Editing a minibinder against a Streptomyces FMN reductase-like protein

The target was an NADPH-dependent FMN reductase-like domain-containing protein from Streptomyces. Its binding site centered on a helix near the end of the chain, where a proline and several hydrophobic side chains lay beside arginines, with neighboring strands and loops completing the surface.

The target sequence was: MLGLFAGATTDPFGELLLRALAVPGPSGIRIDLCQVPEDLPAHADRGTSSLPPQVQKLRALVADTHALLIALPEAGGPLPWPWSTALNWLGRPSPGSPLPALPTAVLTTEAGVTPLPCSFTSVEELLTSARCNLVGPRTVVPRAARALRPQPDGRVLVTDPGVMLRLLTHIHRTAAAARSATRDSGPQQ

The starting design, a three-helix minibinder of 66 residues, was: MSESVSYLEESLRMLRGMGADPSILSESAKLYDKIVAGDATEEEIEEMEAIYEEFLDEQEELEEQQ

Co-folded model of the target and the binder:
Amino acid sequence: MLGLFAGATTDPFGELLLRALAVPGPSGIRIDLCQVPEDLPAHADRGTSSLPPQVQKLRALVADTHALLIALPEAGGPLPWPWSTALNWLGRPSPGSPLPALPTAVLTTEAGVTPLPCSFTSVEELLTSARCNLVGPRTVVPRAARALRPQPDGRVLVTDPGVMLRLLTHIHRTAAAARSATRDSGPQQ
Amino acid sequence: MSESVSYLEESLRMLRGMGADPSILSESAKLYDKIVAGDATEEEIEEMEAIYEEFLDEQEELEEQQ
């Protein structure tokens, strides 16, 4: 499973959330962590006949996984630039987009006040337009600064048992969807 | 001998340290096994969340007493 997060200046909790879930442990699910590149070129140009190297690398990482986890910052404002750029490049409808049918979970945190009314396209709308298999509604981690506690040994604990329960449920449902997708693509019965 | 480092074991230790009843610990362990097996229902998850919410409300009351 591949976990995408933005850097701490964009999202102070995304990496912590994924590190809390990527602990070697009882789930049996391996989560490879990847920071969304902050140096991707603008995604709107029709003049590019080939994909930029950084975009090719990101698309290859996503193509090599059976399921995708996306750790987003708090909703309530426009999607930050690293995310909007990365998702548009991943979803670009050229041959070889890795998103169609990919089981994908959206995880988010709440850590601050929501300053503005919503007038932006949701990540779920972008993923649906790219034909992702969204597995359930997004899981929200409230009070992320309290719920996600770094430990001296480098682990991150989820200090809210209900939050942990929802997170584990979501990632295991996403992993189960990945197993079903590989079996369904086999011989038609 | 056992390789299972376990979210379950860490979660049970946390719940025990917070003062959760043995029955809460036992039901949590059973539900974790179902989650990993893919057998947990939404009703089972919602029931356990309600138990945890009551438990967390007690912790918030203690914090408000400072």

All structures and outcomes here were computed rather than measured, so every effect on binding is a prediction.

In the starting model, all three binder helices met the target's hydrophobic strip of P161, M164, L165 and L168, while binder glutamates paired with the surrounding target arginines. Each variant was made from the best design up to that point, which I'll call the working design.

The first variant combined E42G and E63D in the binder's third helix. E42 had formed a salt bridge with target R173, while E63 had no regular partner. Predicted engagement of the target waned sharply, and the variant could not be placed with confidence. Glycine removes the charge and tends to loosen a helix, either of which might have mattered, but its effect could not be separated from that of E63D.

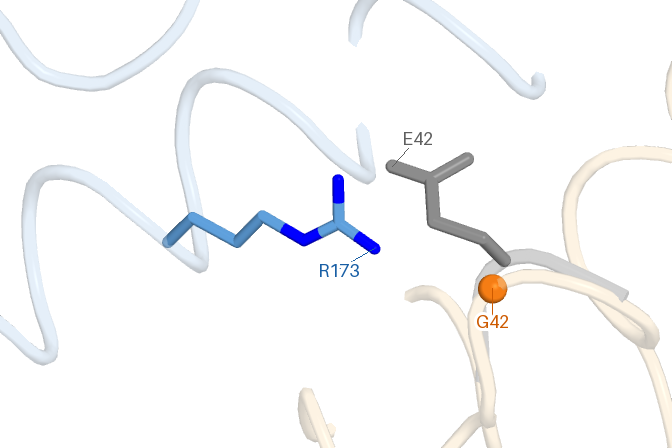
E42G near target R173, with the old side chain in gray, the new one in orange and target residues in blue. Throughout, dashed lines are the polar contacts of just the one model drawn; the text follows the consensus of the predictions, so the two can differ.

M48Y changed a third-helix methionine that had rested against target L165. Our model estimated that it greatly diminished binding, and no reliable bound arrangement emerged. Methionine is slender and flexible, so a rigid ring with a polar tip may have fitted poorly against that leucine.

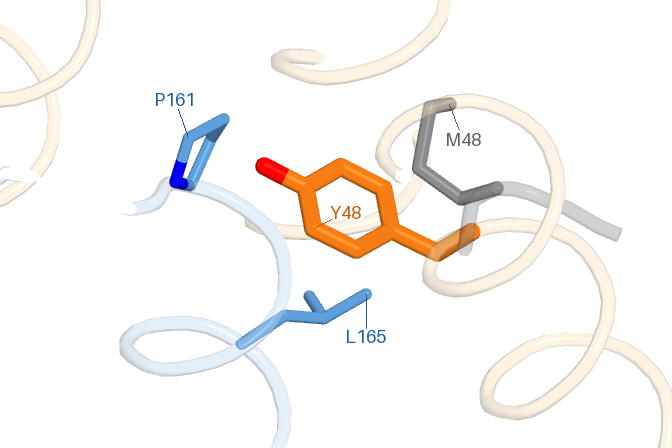
M48Y beside target P161 and L165.

Next came Y7M with M48F. Y7, in the first helix, had hydrogen-bonded to the backbone of target L21 and V23 and touched those residues along with M164 and L168; binder M48 had met target L165. Carrying both edits, the modeled complex appeared far less stable than the working design, and its geometry was uncertain. Losing the tyrosine's hydrogen bonds and crowding position 48 with a ring were both plausible causes.

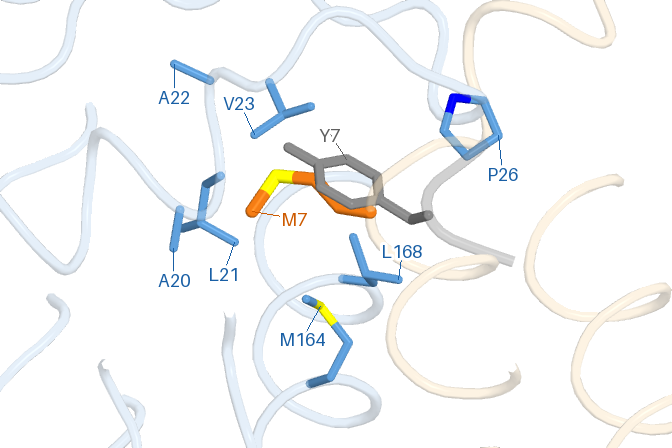
Y7M among target residues including L21, V23, M164 and L168.

V5T and T41I altered binder loop residues that had only grazed target P24 and R173, respectively. Together they had a roughly neutral influence on predicted binding and were not kept. T5 brushed target R155 and I41 brushed target R173, contacts probably too light to count for much.

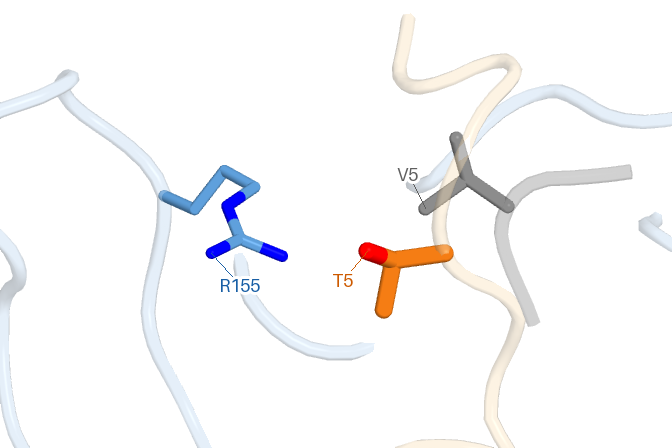
V5T near target R155.

I45L changed a third-helix isoleucine that had nestled against target L165 and T169. My read of the prediction was a probable large loss in affinity. No dependable pose remained to inspect. Leucine is the same size as isoleucine but branches farther from the backbone, which suggested that shape mattered here as well as hydrophobicity.

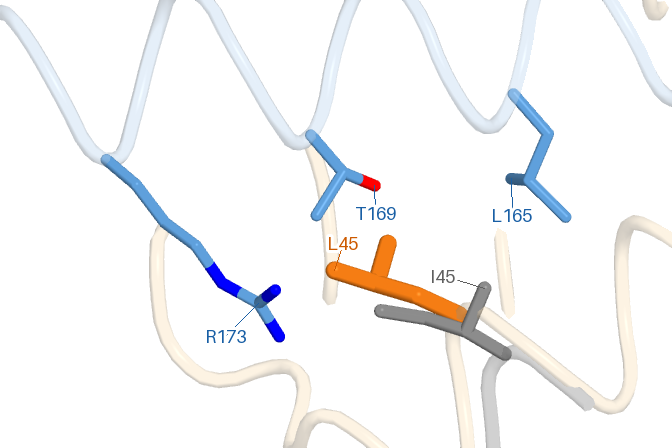
I45L beside target L165, T169 and R173.

M48R and E60R placed arginines in the third helix, where M48 had touched target L165 and E60 had formed a salt bridge with target R143. Computed affinity decreased relative to the working design. R48 still reached target L165, but R60 found no lasting partner. The lost salt bridge could have been responsible, as could a charge placed against a hydrophobic surface.

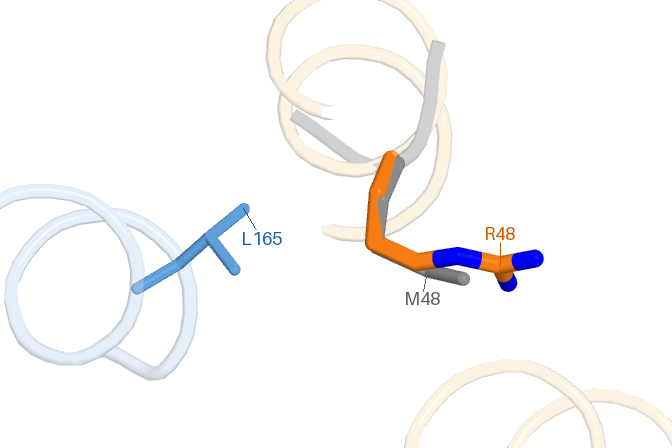
M48R beside target L165.

E10L replaced the first-helix glutamate that had paired with target R155. Modeled engagement of the target fell steeply, leaving no trustworthy placement of the binder. Leucine cannot balance an arginine's charge, and since this edit came alone, I inferred that the salt bridge helped hold the first helix in position.

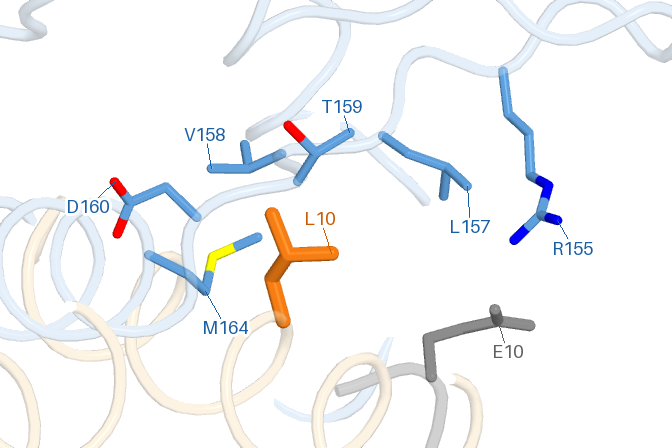
E10L among target residues including R155, L157, V158 and T159.

E42A and E49Q changed glutamates of the third helix. E42 had paired with target R173, and E49 had both lain against target R166 and formed a salt bridge with it. Our model estimated that the pair severely diminished binding, and it gave no convincing complex. Alanine and glutamine are both neutral, so the likely cost was lost attraction to the arginines, though each edit's share was unknown.

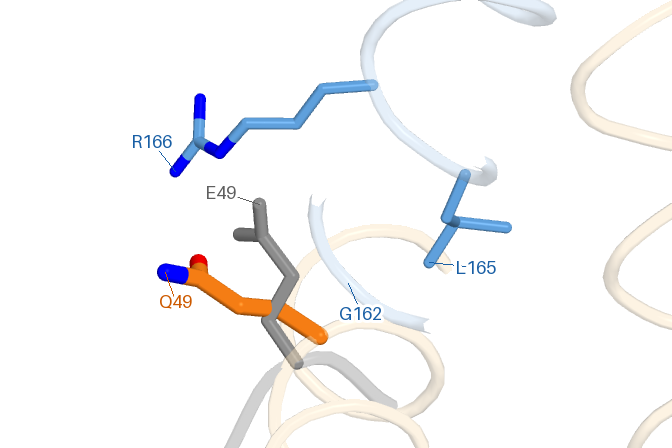
E49Q beside target G162, L165 and R166.

V5T was then tried alone, at the loop valine that had skimmed target P24. The predicted complex appeared about as stable as the working design, and the edit was set aside. The threonine made no consistent contact, as might be expected at the fringe of an interface.

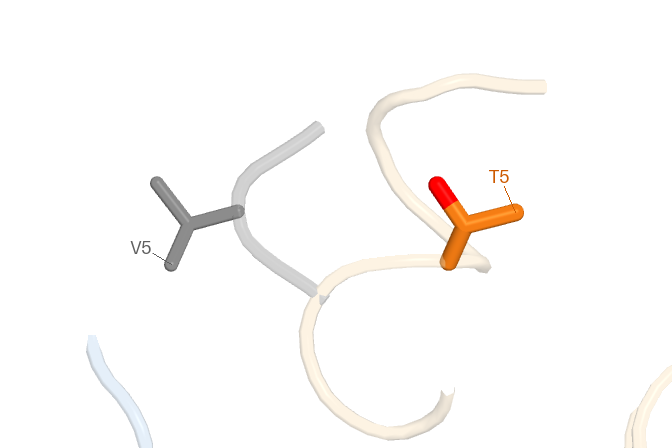
V5T, with no target residue near enough to draw.

A40G came with E49Q. The binder's loop residue A40 had lightly touched target R173, and E49 had been paired with target R166. In the model, these edits strongly disfavored binding, and the binder's position was unresolved. Both variants containing E49Q had now fared badly, pointing toward that salt bridge, although the edit was never tested alone and glycine might also have loosened the loop.

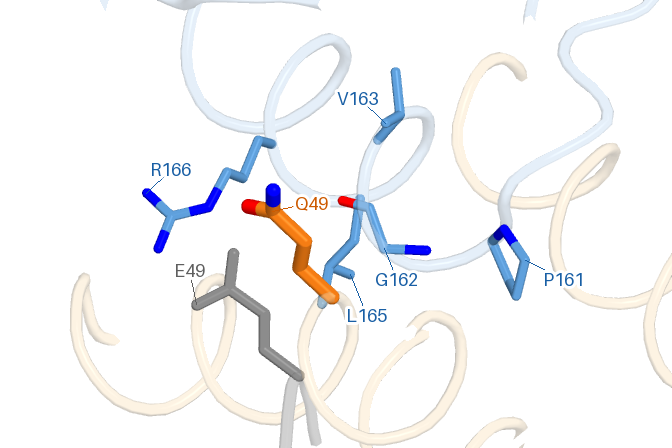
E49Q among target residues including G162, L165 and R166.

E63F put an aromatic ring near the end of the third helix, where the glutamate had made no sustained contact with the target. I read the prediction as a probable large drop in affinity. No credible pose was found, and the original contacts did not explain why.

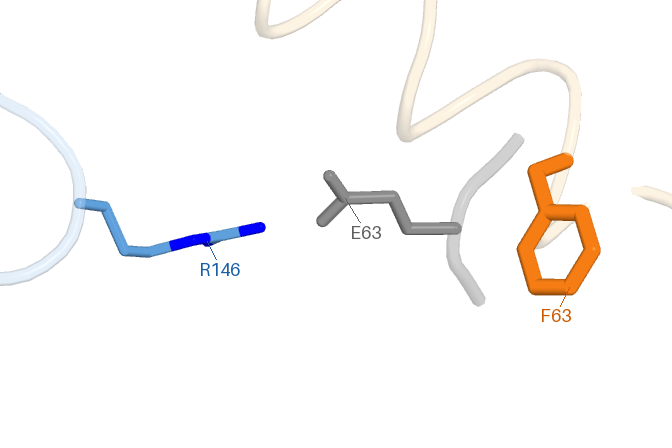
E63F near target R146.

V5S and I51K were made on what was still the starting sequence. V5 had grazed target P24, while I51, in the third helix, had no regular target partner. Predicted affinity increased, and this variant became the working design. S5 just brushed target S27, and K51 stayed off the target, so direct contacts offered little explanation. Polar side chains may simply have suited these positions, but neither edit could be credited alone.

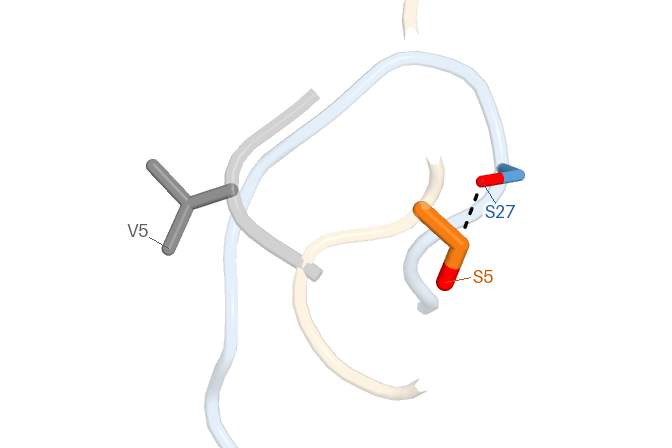
V5S near target S27.

On that background, I45V and Y52F trimmed side chains in the third helix. I45 had touched target L165, R166 and T169, and Y52 had covered target P161, G162 and L165. Predicted engagement of the target waned greatly. V45 no longer reached target R166, and F52 lost target L165. Elsewhere, binder Y7 gained target A20 but lost L168, and a salt bridge that binder E42 had made with target R166 in the working design disappeared. The smaller side chains may have let the whole interface shift.

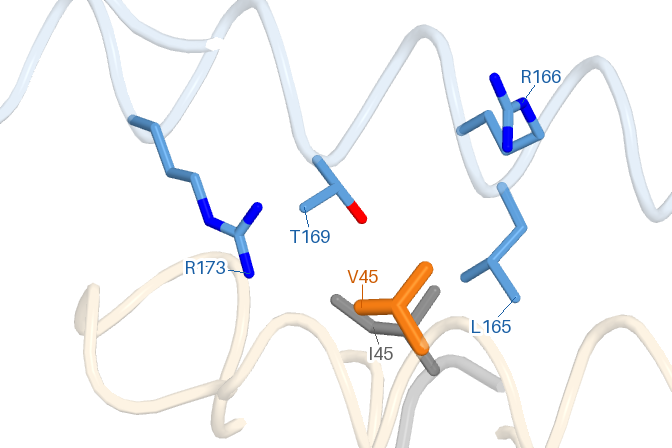
I45V beside target L165, R166, T169 and R173.

Y52M exchanged the same tyrosine, which had lain over target P161, G162 and L165, for a flexible chain. Our model estimated that this diminished binding by a wide margin, with no well-defined complex. Proline and glycine offer a shallow surface that suits a flat ring, and methionine probably covered it less well.

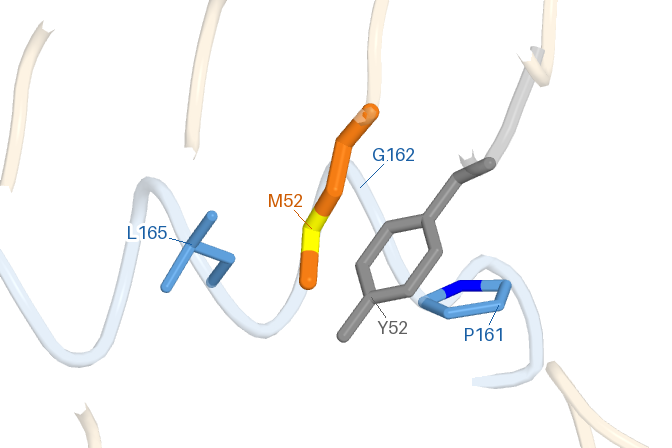
Y52M beside target P161, G162 and L165.

S6P was then paired with Y52F. S6, at the start of the first helix, had only skimmed target V23 and P24, while Y52 had sat on the patch around target P161. The modeled complex appeared less stable than the working design. P6 settled against target V23, and F52 retained target P161, G162 and L165. Binder E10 gained contact with target L157, while binder M14 lost target D160. These contacts gave no clear cause; the missing tyrosine hydroxyl or proline's constraint on the backbone might have contributed.

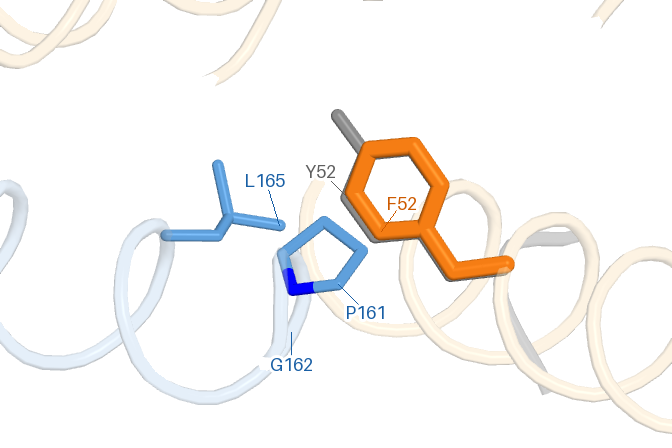
Y52F beside target P161, G162 and L165.

S11F and M14L both lay in the first helix. S11 had made no persistent contact, and M14 had rested on target T159, D160 and P161. These edits favored predicted binding, and both entered the working design. F11 reached across target P161, M164, L165 and L168, while L14 kept target T159 and P161. Binder Y7 added contact with target I29, and binder Y32 hydrogen-bonded to target H172.

The gain came even though binder E42 lost its salt bridge with target R173 and binder R13 approached the like-charged target R155. A ring filling unused space over the hydrophobic strip was the most natural explanation, although S11F was never separated from M14L.

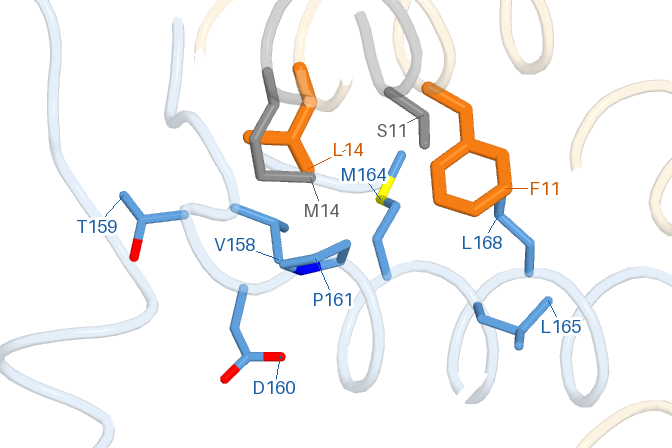
S11F and M14L among target residues including T159, P161, M164, L165 and L168.

A40I enlarged the alanine in the loop between the binder's second and third helices, which had only just reached target R173. My read of the prediction was a probable gain in affinity, and the edit was carried forward. The new contact was a backbone hydrogen bond from I40 to target R173, so the branched side chain may have helped by positioning the loop. Binder S6 also gained a backbone-to-backbone hydrogen bond with target P26. Binder Y7 and I35 picked up target S27 and L168, respectively, while binder V36 let go of target H172.

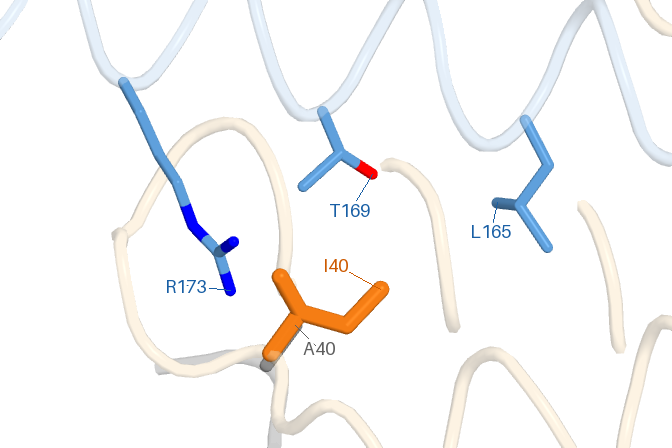
A40I near target L165, T169 and R173.

S26D added a negative charge in the binder's second helix, where the serine had no steady partner on the target. Computed affinity roughly matched that of the working design, and the edit was not retained. The aspartate also stayed clear of the target, which probably explained the lack of effect.

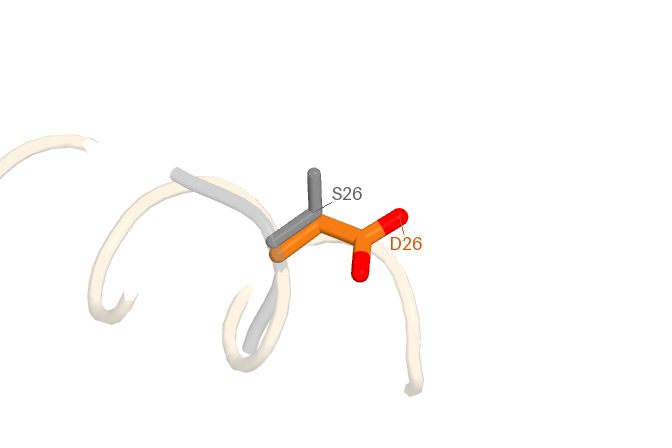
S26D, with no target residue near enough to draw.

The best design overall therefore carried V5S, S11F, M14L, A40I and I51K. It was predicted to bind far better than the start, with a confidently modeled interface.

Its sequence was: MSESSSYLEEFLRLLRGMGADPSILSESAKLYDKIVAGDITEEEIEEMEAKYEEFLDEQEELEEQQ

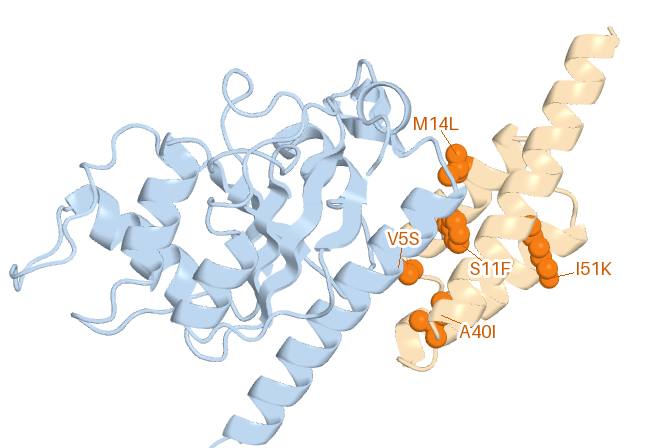
The whole final complex, with the target in pale blue, the binder in pale orange and side chains that differ from the start as orange spheres.

So what did this target want from a binder? The predictions favored closely fitted hydrophobic coverage of target P161, M164, L165 and L168. On the binder, that meant phenylalanine at 11 together with leucine at 14, isoleucine at 45, flexible methionine at 48 and tyrosine at 52, supported by L31, Y32 and I35. Around that core, they favored binder Y7 and S6 hydrogen-bonding to the target backbone between L21 and P26, glutamate at 10 facing target R155, glutamates at 42 and 49 facing target R166, and isoleucine at 40 with its backbone bonded to target R173. Serine at 5 and lysine at 51 helped as a pair.

The predictions argued against neutralizing those binder glutamates, reshaping I45 or replacing Y52, and against a ring or a charge at 48, though several of those warnings rested on paired edits. They also disfavored phenylalanine at 63, so even a position without a steady target contact was not always free to change.